Engineer: The target is an rRNA-processing UTP23-like protein from flowering plants. Its site combines helical surfaces with a neighbouring loop and strand.

Target sequence: MKVKKQKRHRRAVRFYTACFGFREPFKVLCDGTFVHHLLVNKIVPADTAIANILGAQVKLFTTRCVLEELRSLGKSYTDSYNAAQILSTARCDHEQRKSAVNCLTEVIGEKNDEHFYVATQDAELRRKFHEVCYLNYLLL

Starting 86-residue minibinder: DIVEELEKLLKLFKKLLKLVKSSKSKKELKIDAKIFINLYRKMFILFESPGGDGSGSKTAKLKEKVEEAAEEIQDVFIEKYEKKRQ

Analyst: Every structure and outcome here is predicted, with no binding measured. The binder's helix 2 faces target Phe15, Phe20 and the stretch from Arg126 to Tyr137. Its helix 3 follows the arginine-rich target helix from Lys4 to Cys19. Each candidate is compared with the parent sequence, the best binder so far, and only improvements carry forward.

Engineer: Which way does Lys34→Gln + Asp75→Asn shift affinity?

Analyst: Downward, in the prediction. Binder residue 34 still hydrogen-bonds to target Tyr134, while residue 75 trades its salt bridge with target Arg11 for a hydrogen bond. Losing that charge attraction may be the cost.

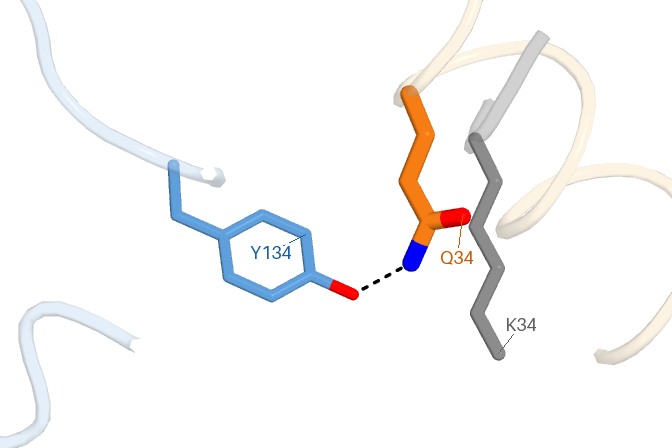
Lys34→Gln beside target Tyr134, with the old side chain gray, the new one orange and the target blue. In every panel, a dashed line is a polar contact in that particular model; a bond that most other predictions lack is treated as absent in the text.

Engineer: Does Phe36→Leu + Asp75→Gln enhance affinity?

Analyst: No, predicted affinity is diminished. Binder Leu36 still meets target Phe15, but neighbouring Ile37 loses that contact, and Gln75 only grazes target Arg11 and Arg14. Thinner packing and the missing salt bridge could both contribute.

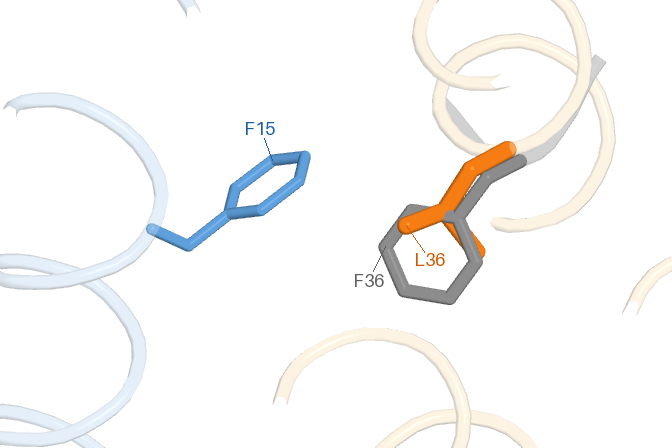
Phe36→Leu beside target Phe15.

Engineer: Is Tyr81→Met + Arg85→Asn worse at binding?

Analyst: No, it is predicted to be better, and becomes the parent sequence. Near the end of helix 3, Met81 keeps tyrosine's contacts with target Ala18 and Cys19. Asn85 removes a positive charge near target Arg23 and hydrogen-bonds to the Ala18 backbone. Binder Ala33 also gains target Phe15 and Cys19. Reduced repulsion and a closer fit are plausible, though neither substitution is isolated.

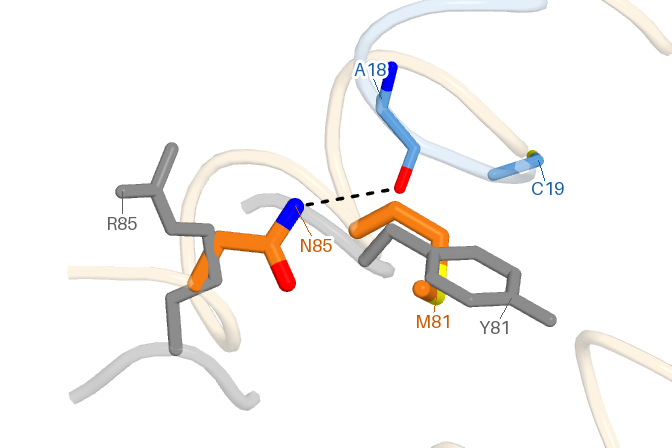
Tyr81→Met + Arg85→Asn beside target Ala18 and Cys19.

Engineer: Is Gln74→Glu + Glu82→Asp a tighter or looser binder?

Analyst: Far looser, as modelled. Binder Glu74 gains a salt bridge with target Arg11, but the shorter Asp82 loses the one with target Arg14. Binder Glu48 also parts from target Arg126, so the new pairing comes with losses on both helices.

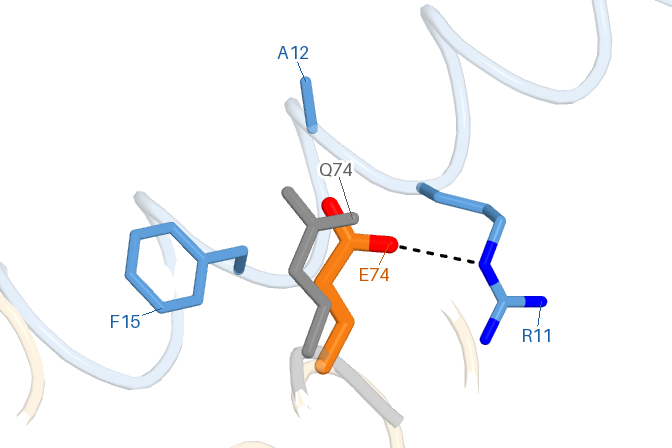
Gln74→Glu beside target Arg11, Ala12 and Phe15.

Engineer: With Glu67→Gln + Glu71→Ala, would binding suffer?

Analyst: No, it is expected to hold steady, so the parent sequence stays. These helix 3 positions give up salt bridges with target Arg8 and Arg11, though Ala71 still rests against the latter. Such bridges may contribute little where water competes for the charges.

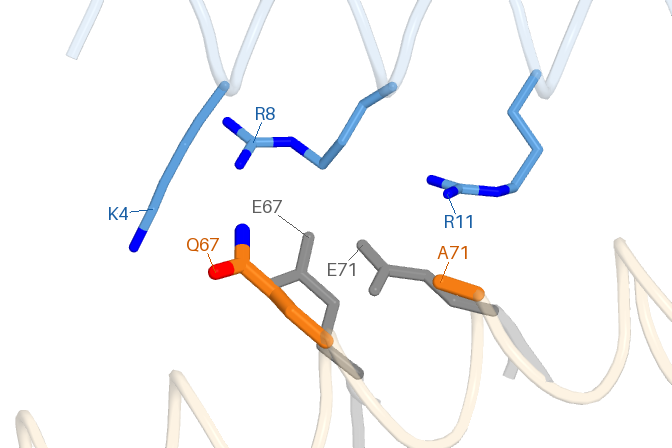
Glu67→Gln + Glu71→Ala beside target Lys4, Arg8 and Arg11.

Engineer: Should I expect Gln74→Val + Ile78→Leu to boost binding?

Analyst: No, expect a decline. Binder Val74 only brushes target Arg11 and Phe15, while Leu78 keeps target Arg14 and Phe15 but loses Arg11. Binder Glu71 gains a backbone hydrogen bond to that arginine but stops packing against it. The middle of helix 3 seems to fit less snugly.

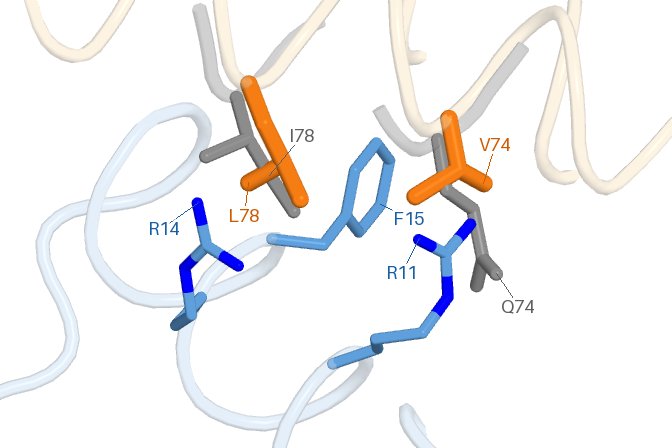
Gln74→Val + Ile78→Leu beside target Arg11, Arg14 and Phe15.

Engineer: In which direction does Glu71→Tyr + Ile78→Leu move affinity?

Analyst: Downward, by prediction. Binder Tyr71 lies against target Lys7 and Arg11, with a backbone hydrogen bond replacing the salt bridge. Leu78 retains only target Arg14, losing Arg11 and Phe15. Leucine's different branching may suit this surface less well.

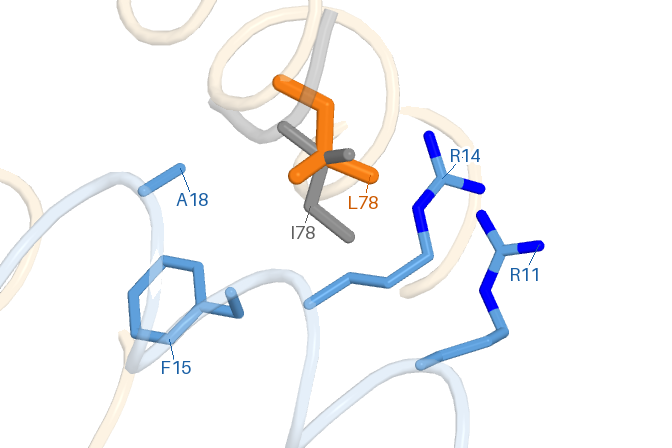
Ile78→Leu beside target Arg11, Arg14, Phe15 and Ala18.

Engineer: Does Met81→Gln + Asn85→Thr show enhanced affinity?

Analyst: No, computed affinity is greatly diminished. The polar Gln81 keeps target Ala18 but loses Cys19, and Thr85 forfeits the backbone hydrogen bond, making no lasting contact. Together they probably loosen the end of helix 3.

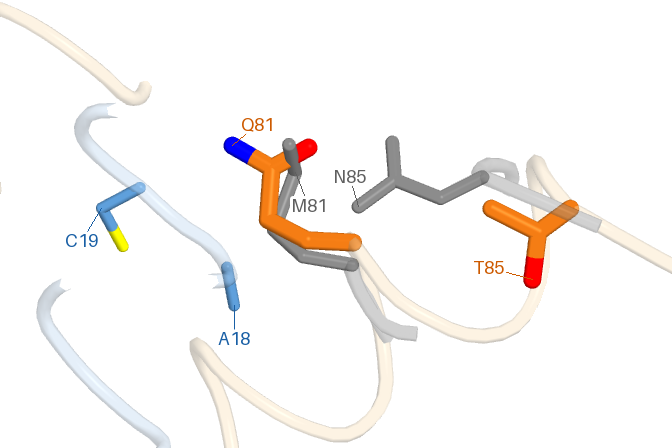
Met81→Gln + Asn85→Thr beside target Ala18 and Cys19.

Engineer: Is Phe36→Met + Glu82→Asp worse than the parent sequence?

Analyst: Yes, predicted binding is worse. Binder Met36 still touches target Phe15, but without an aromatic ring, and Asp82 scarcely reaches target Arg14. Either change could be responsible.

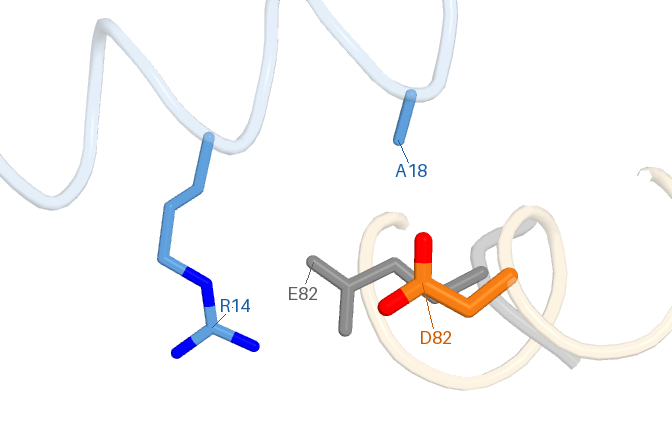
Glu82→Asp beside target Arg14 and Ala18.

Engineer: Does Ile37→Arg + Glu48→Ala bind more tightly or more loosely?

Analyst: More loosely, as predicted. On helix 2, Arg37 keeps target Phe20 but loses Phe15, while Ala48 touches target Arg127 instead of bridging to Arg126. A charge probably sits poorly in that hydrophobic patch, and the lost bridge may add to the cost.

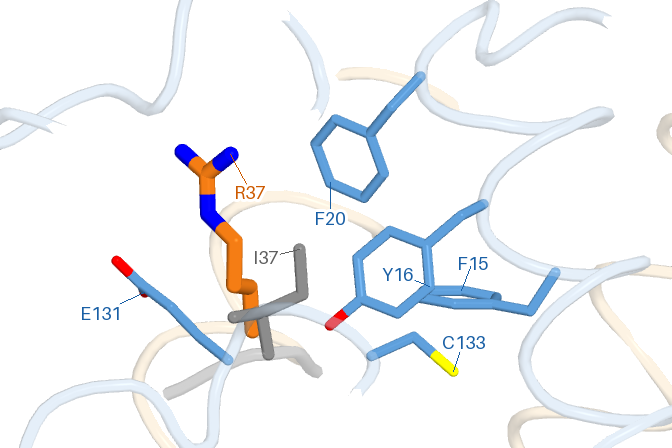
Ile37→Arg beside target Phe15, Tyr16 and Phe20.

Engineer: Would binding suffer from Arg41→Ala + Phe44→Asp?

Analyst: No, modelled binding holds steady. Binder Ala41 cannot make arginine's hydrogen bonds to the backbone of target His130 and Glu131. Residue 44 leaves His130 for a salt bridge with target Arg8, which binder Tyr40 now hydrogen-bonds to as well. Gains and losses may cancel.

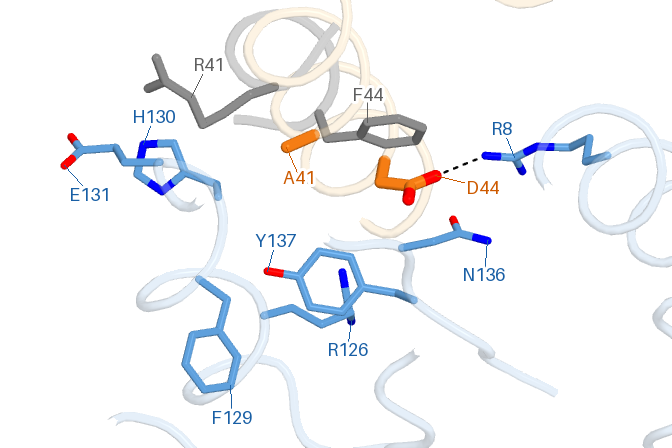
Arg41→Ala + Phe44→Asp beside target Arg8, His130 and Glu131.

Engineer: Is a boost likely from Ala33→Val + Glu82→Lys?

Analyst: No, expect no change. Binder Val33 keeps target Cys19 and Phe20 but loses Phe15, which binder Gln74 picks up. Lys82 has no stable partner. The bridge to target Arg14 thus looks dispensable here, so its loss alone may not explain the Asp82 candidates.

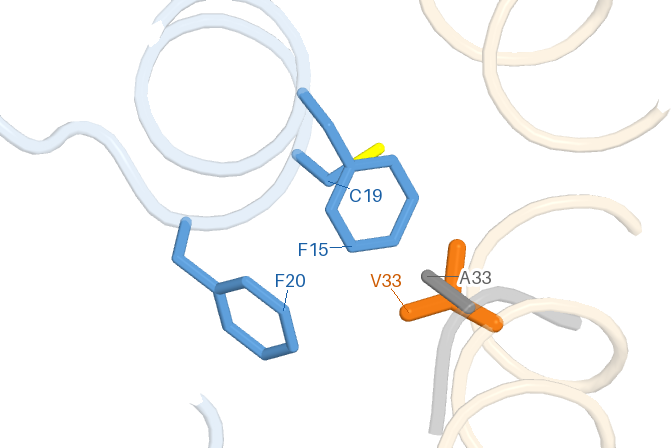
Ala33→Val beside target Phe15, Cys19 and Phe20.

Engineer: Which way does Lys34→Gln + Glu48→Asp move affinity?

Analyst: Neither way; predicted affinity is about unchanged. Binder residue 34 only skims the target before and after, and Asp48 preserves the bridge to target Arg126. That hints that Asn75 is the costlier half of the first candidate, although the parent sequence differs.

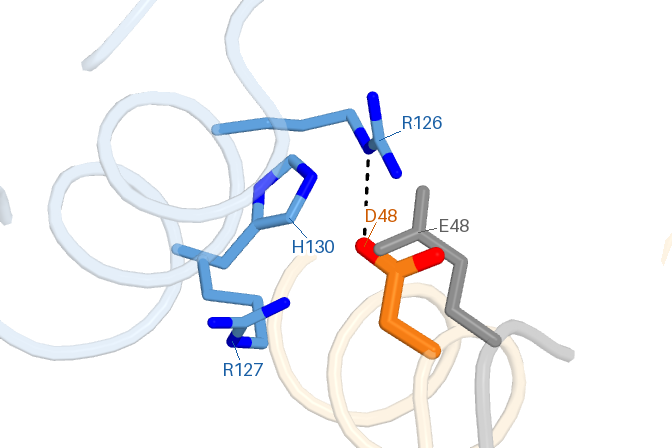
Glu48→Asp beside target Arg126, Arg127 and His130.

Engineer: Is affinity enhanced by Met81→Trp + Glu82→Arg?

Analyst: No, it is predicted to fall sharply. Binder Trp81 still covers target Ala18 and Cys19, but Arg82 loses the bridge to target Arg14. Binder Asn85 also loses its hydrogen bond, and Ala33 its contact with target Cys19. The bulky ring may wedge this end apart, with the charge reversal possibly contributing.

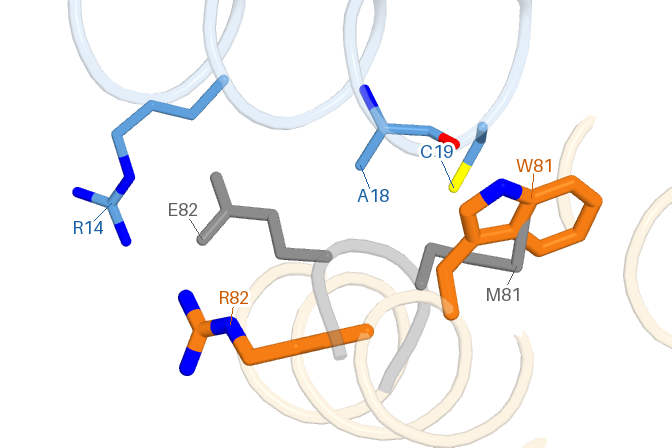
Met81→Trp + Glu82→Arg beside target Arg14, Ala18 and Cys19.

Engineer: Is Asn38→Phe + Ile78→Tyr a worse binder?

Analyst: Yes, it is modelled as worse. Phe38 gives helix 2 a new contact with target Cys133, but Tyr78 loses target Arg11 and Phe15. Binder Glu71 and Glu82 lose their salt bridges, while Asp75 gains one with target Arg14. Tyrosine may be the wrong shape for isoleucine's niche.

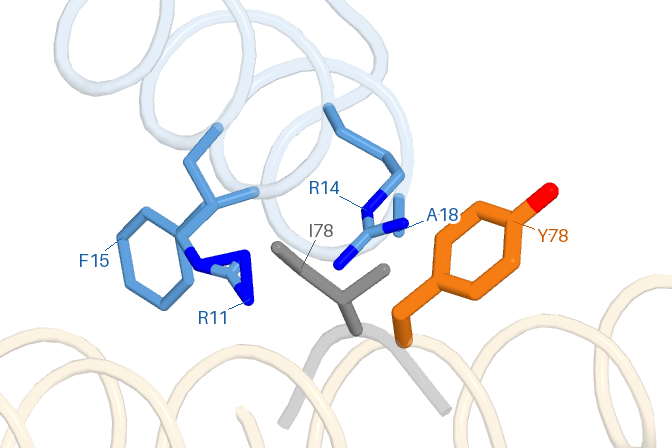
Ile78→Tyr beside target Arg11, Arg14, Phe15 and Ala18.

Engineer: Is Ile37→Met + Ile45→His tighter or looser?

Analyst: Neither; computed affinity roughly matches the parent sequence. Binder Met37 keeps target Phe15 and Phe20 and adds Tyr16, while His45 makes only glancing contact with target His130. The aromatic patch appears to accept another hydrophobic side chain.

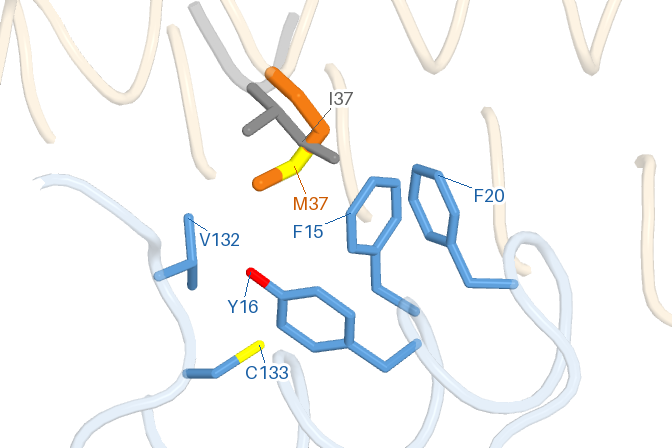
Ile37→Met beside target Phe15, Tyr16 and Phe20.

Engineer: Would Lys30→Leu + Glu67→Gln make binding suffer?

Analyst: No, predicted binding improves, and both substitutions are kept. On helix 2, Leu30 settles against target Cys19, which lysine hardly reaches. Binder Gln67 lies against target Arg8 while Glu71 takes over that salt bridge, and binder Ile37 gains target Tyr16 and Leu135. Added hydrophobic packing is a plausible cause, but neither substitution appears alone.

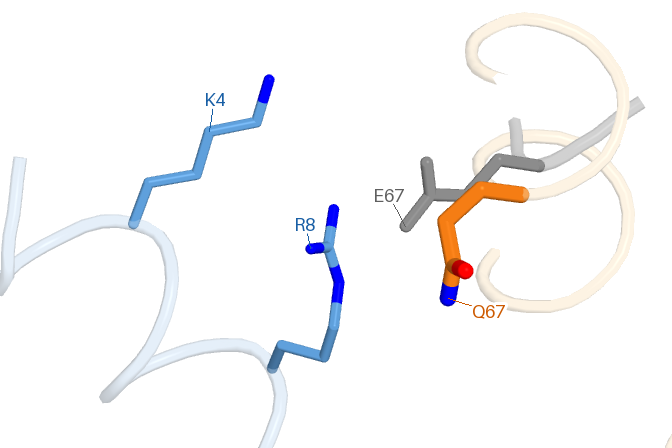
Glu67→Gln beside target Lys4 and Arg8.

Engineer: Which design is best overall?

Analyst: That last candidate, predicted to bind far better than the start, with a confidently modelled interface. It carries Lys30→Leu + Glu67→Gln + Tyr81→Met + Arg85→Asn.

Final sequence: DIVEELEKLLKLFKKLLKLVKSSKSKKELLIDAKIFINLYRKMFILFESPGGDGSGSKTAKLKEKVQEAAEEIQDVFIEKMEKKNQ

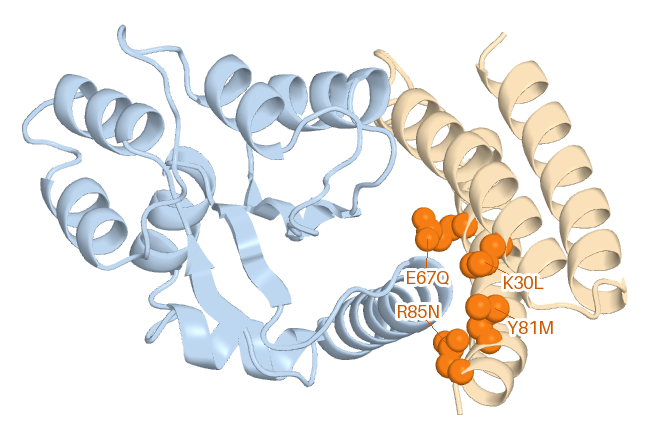
The final complex, with the target pale blue, the binder pale orange and side chains that differ from the start as orange spheres.

Engineer: What does this target want from a binder?

Analyst: Substitutions come in pairs here, so individual roles are inferred. The predictions favor hydrophobic cover over target Phe15, Ala18, Cys19 and Phe20, supplied by binder Leu30, Ala33, Phe36, Phe77, Ile78, Met81 and isoleucine or methionine at 37. Around that core, they favor binder Asn85 for its backbone hydrogen bond, Gln74 and Asp75 beside target Arg11, and an acid at 48 facing target Arg126. Binder positions 41, 44, 45, 67 and 71 tolerate some change.

They disfavor replacing binder Phe36 with leucine or methionine, and placing arginine at 37, leucine or tyrosine at 78, glutamine or tryptophan at 81, aspartate at 82, or a positive charge at 85 near target Arg23.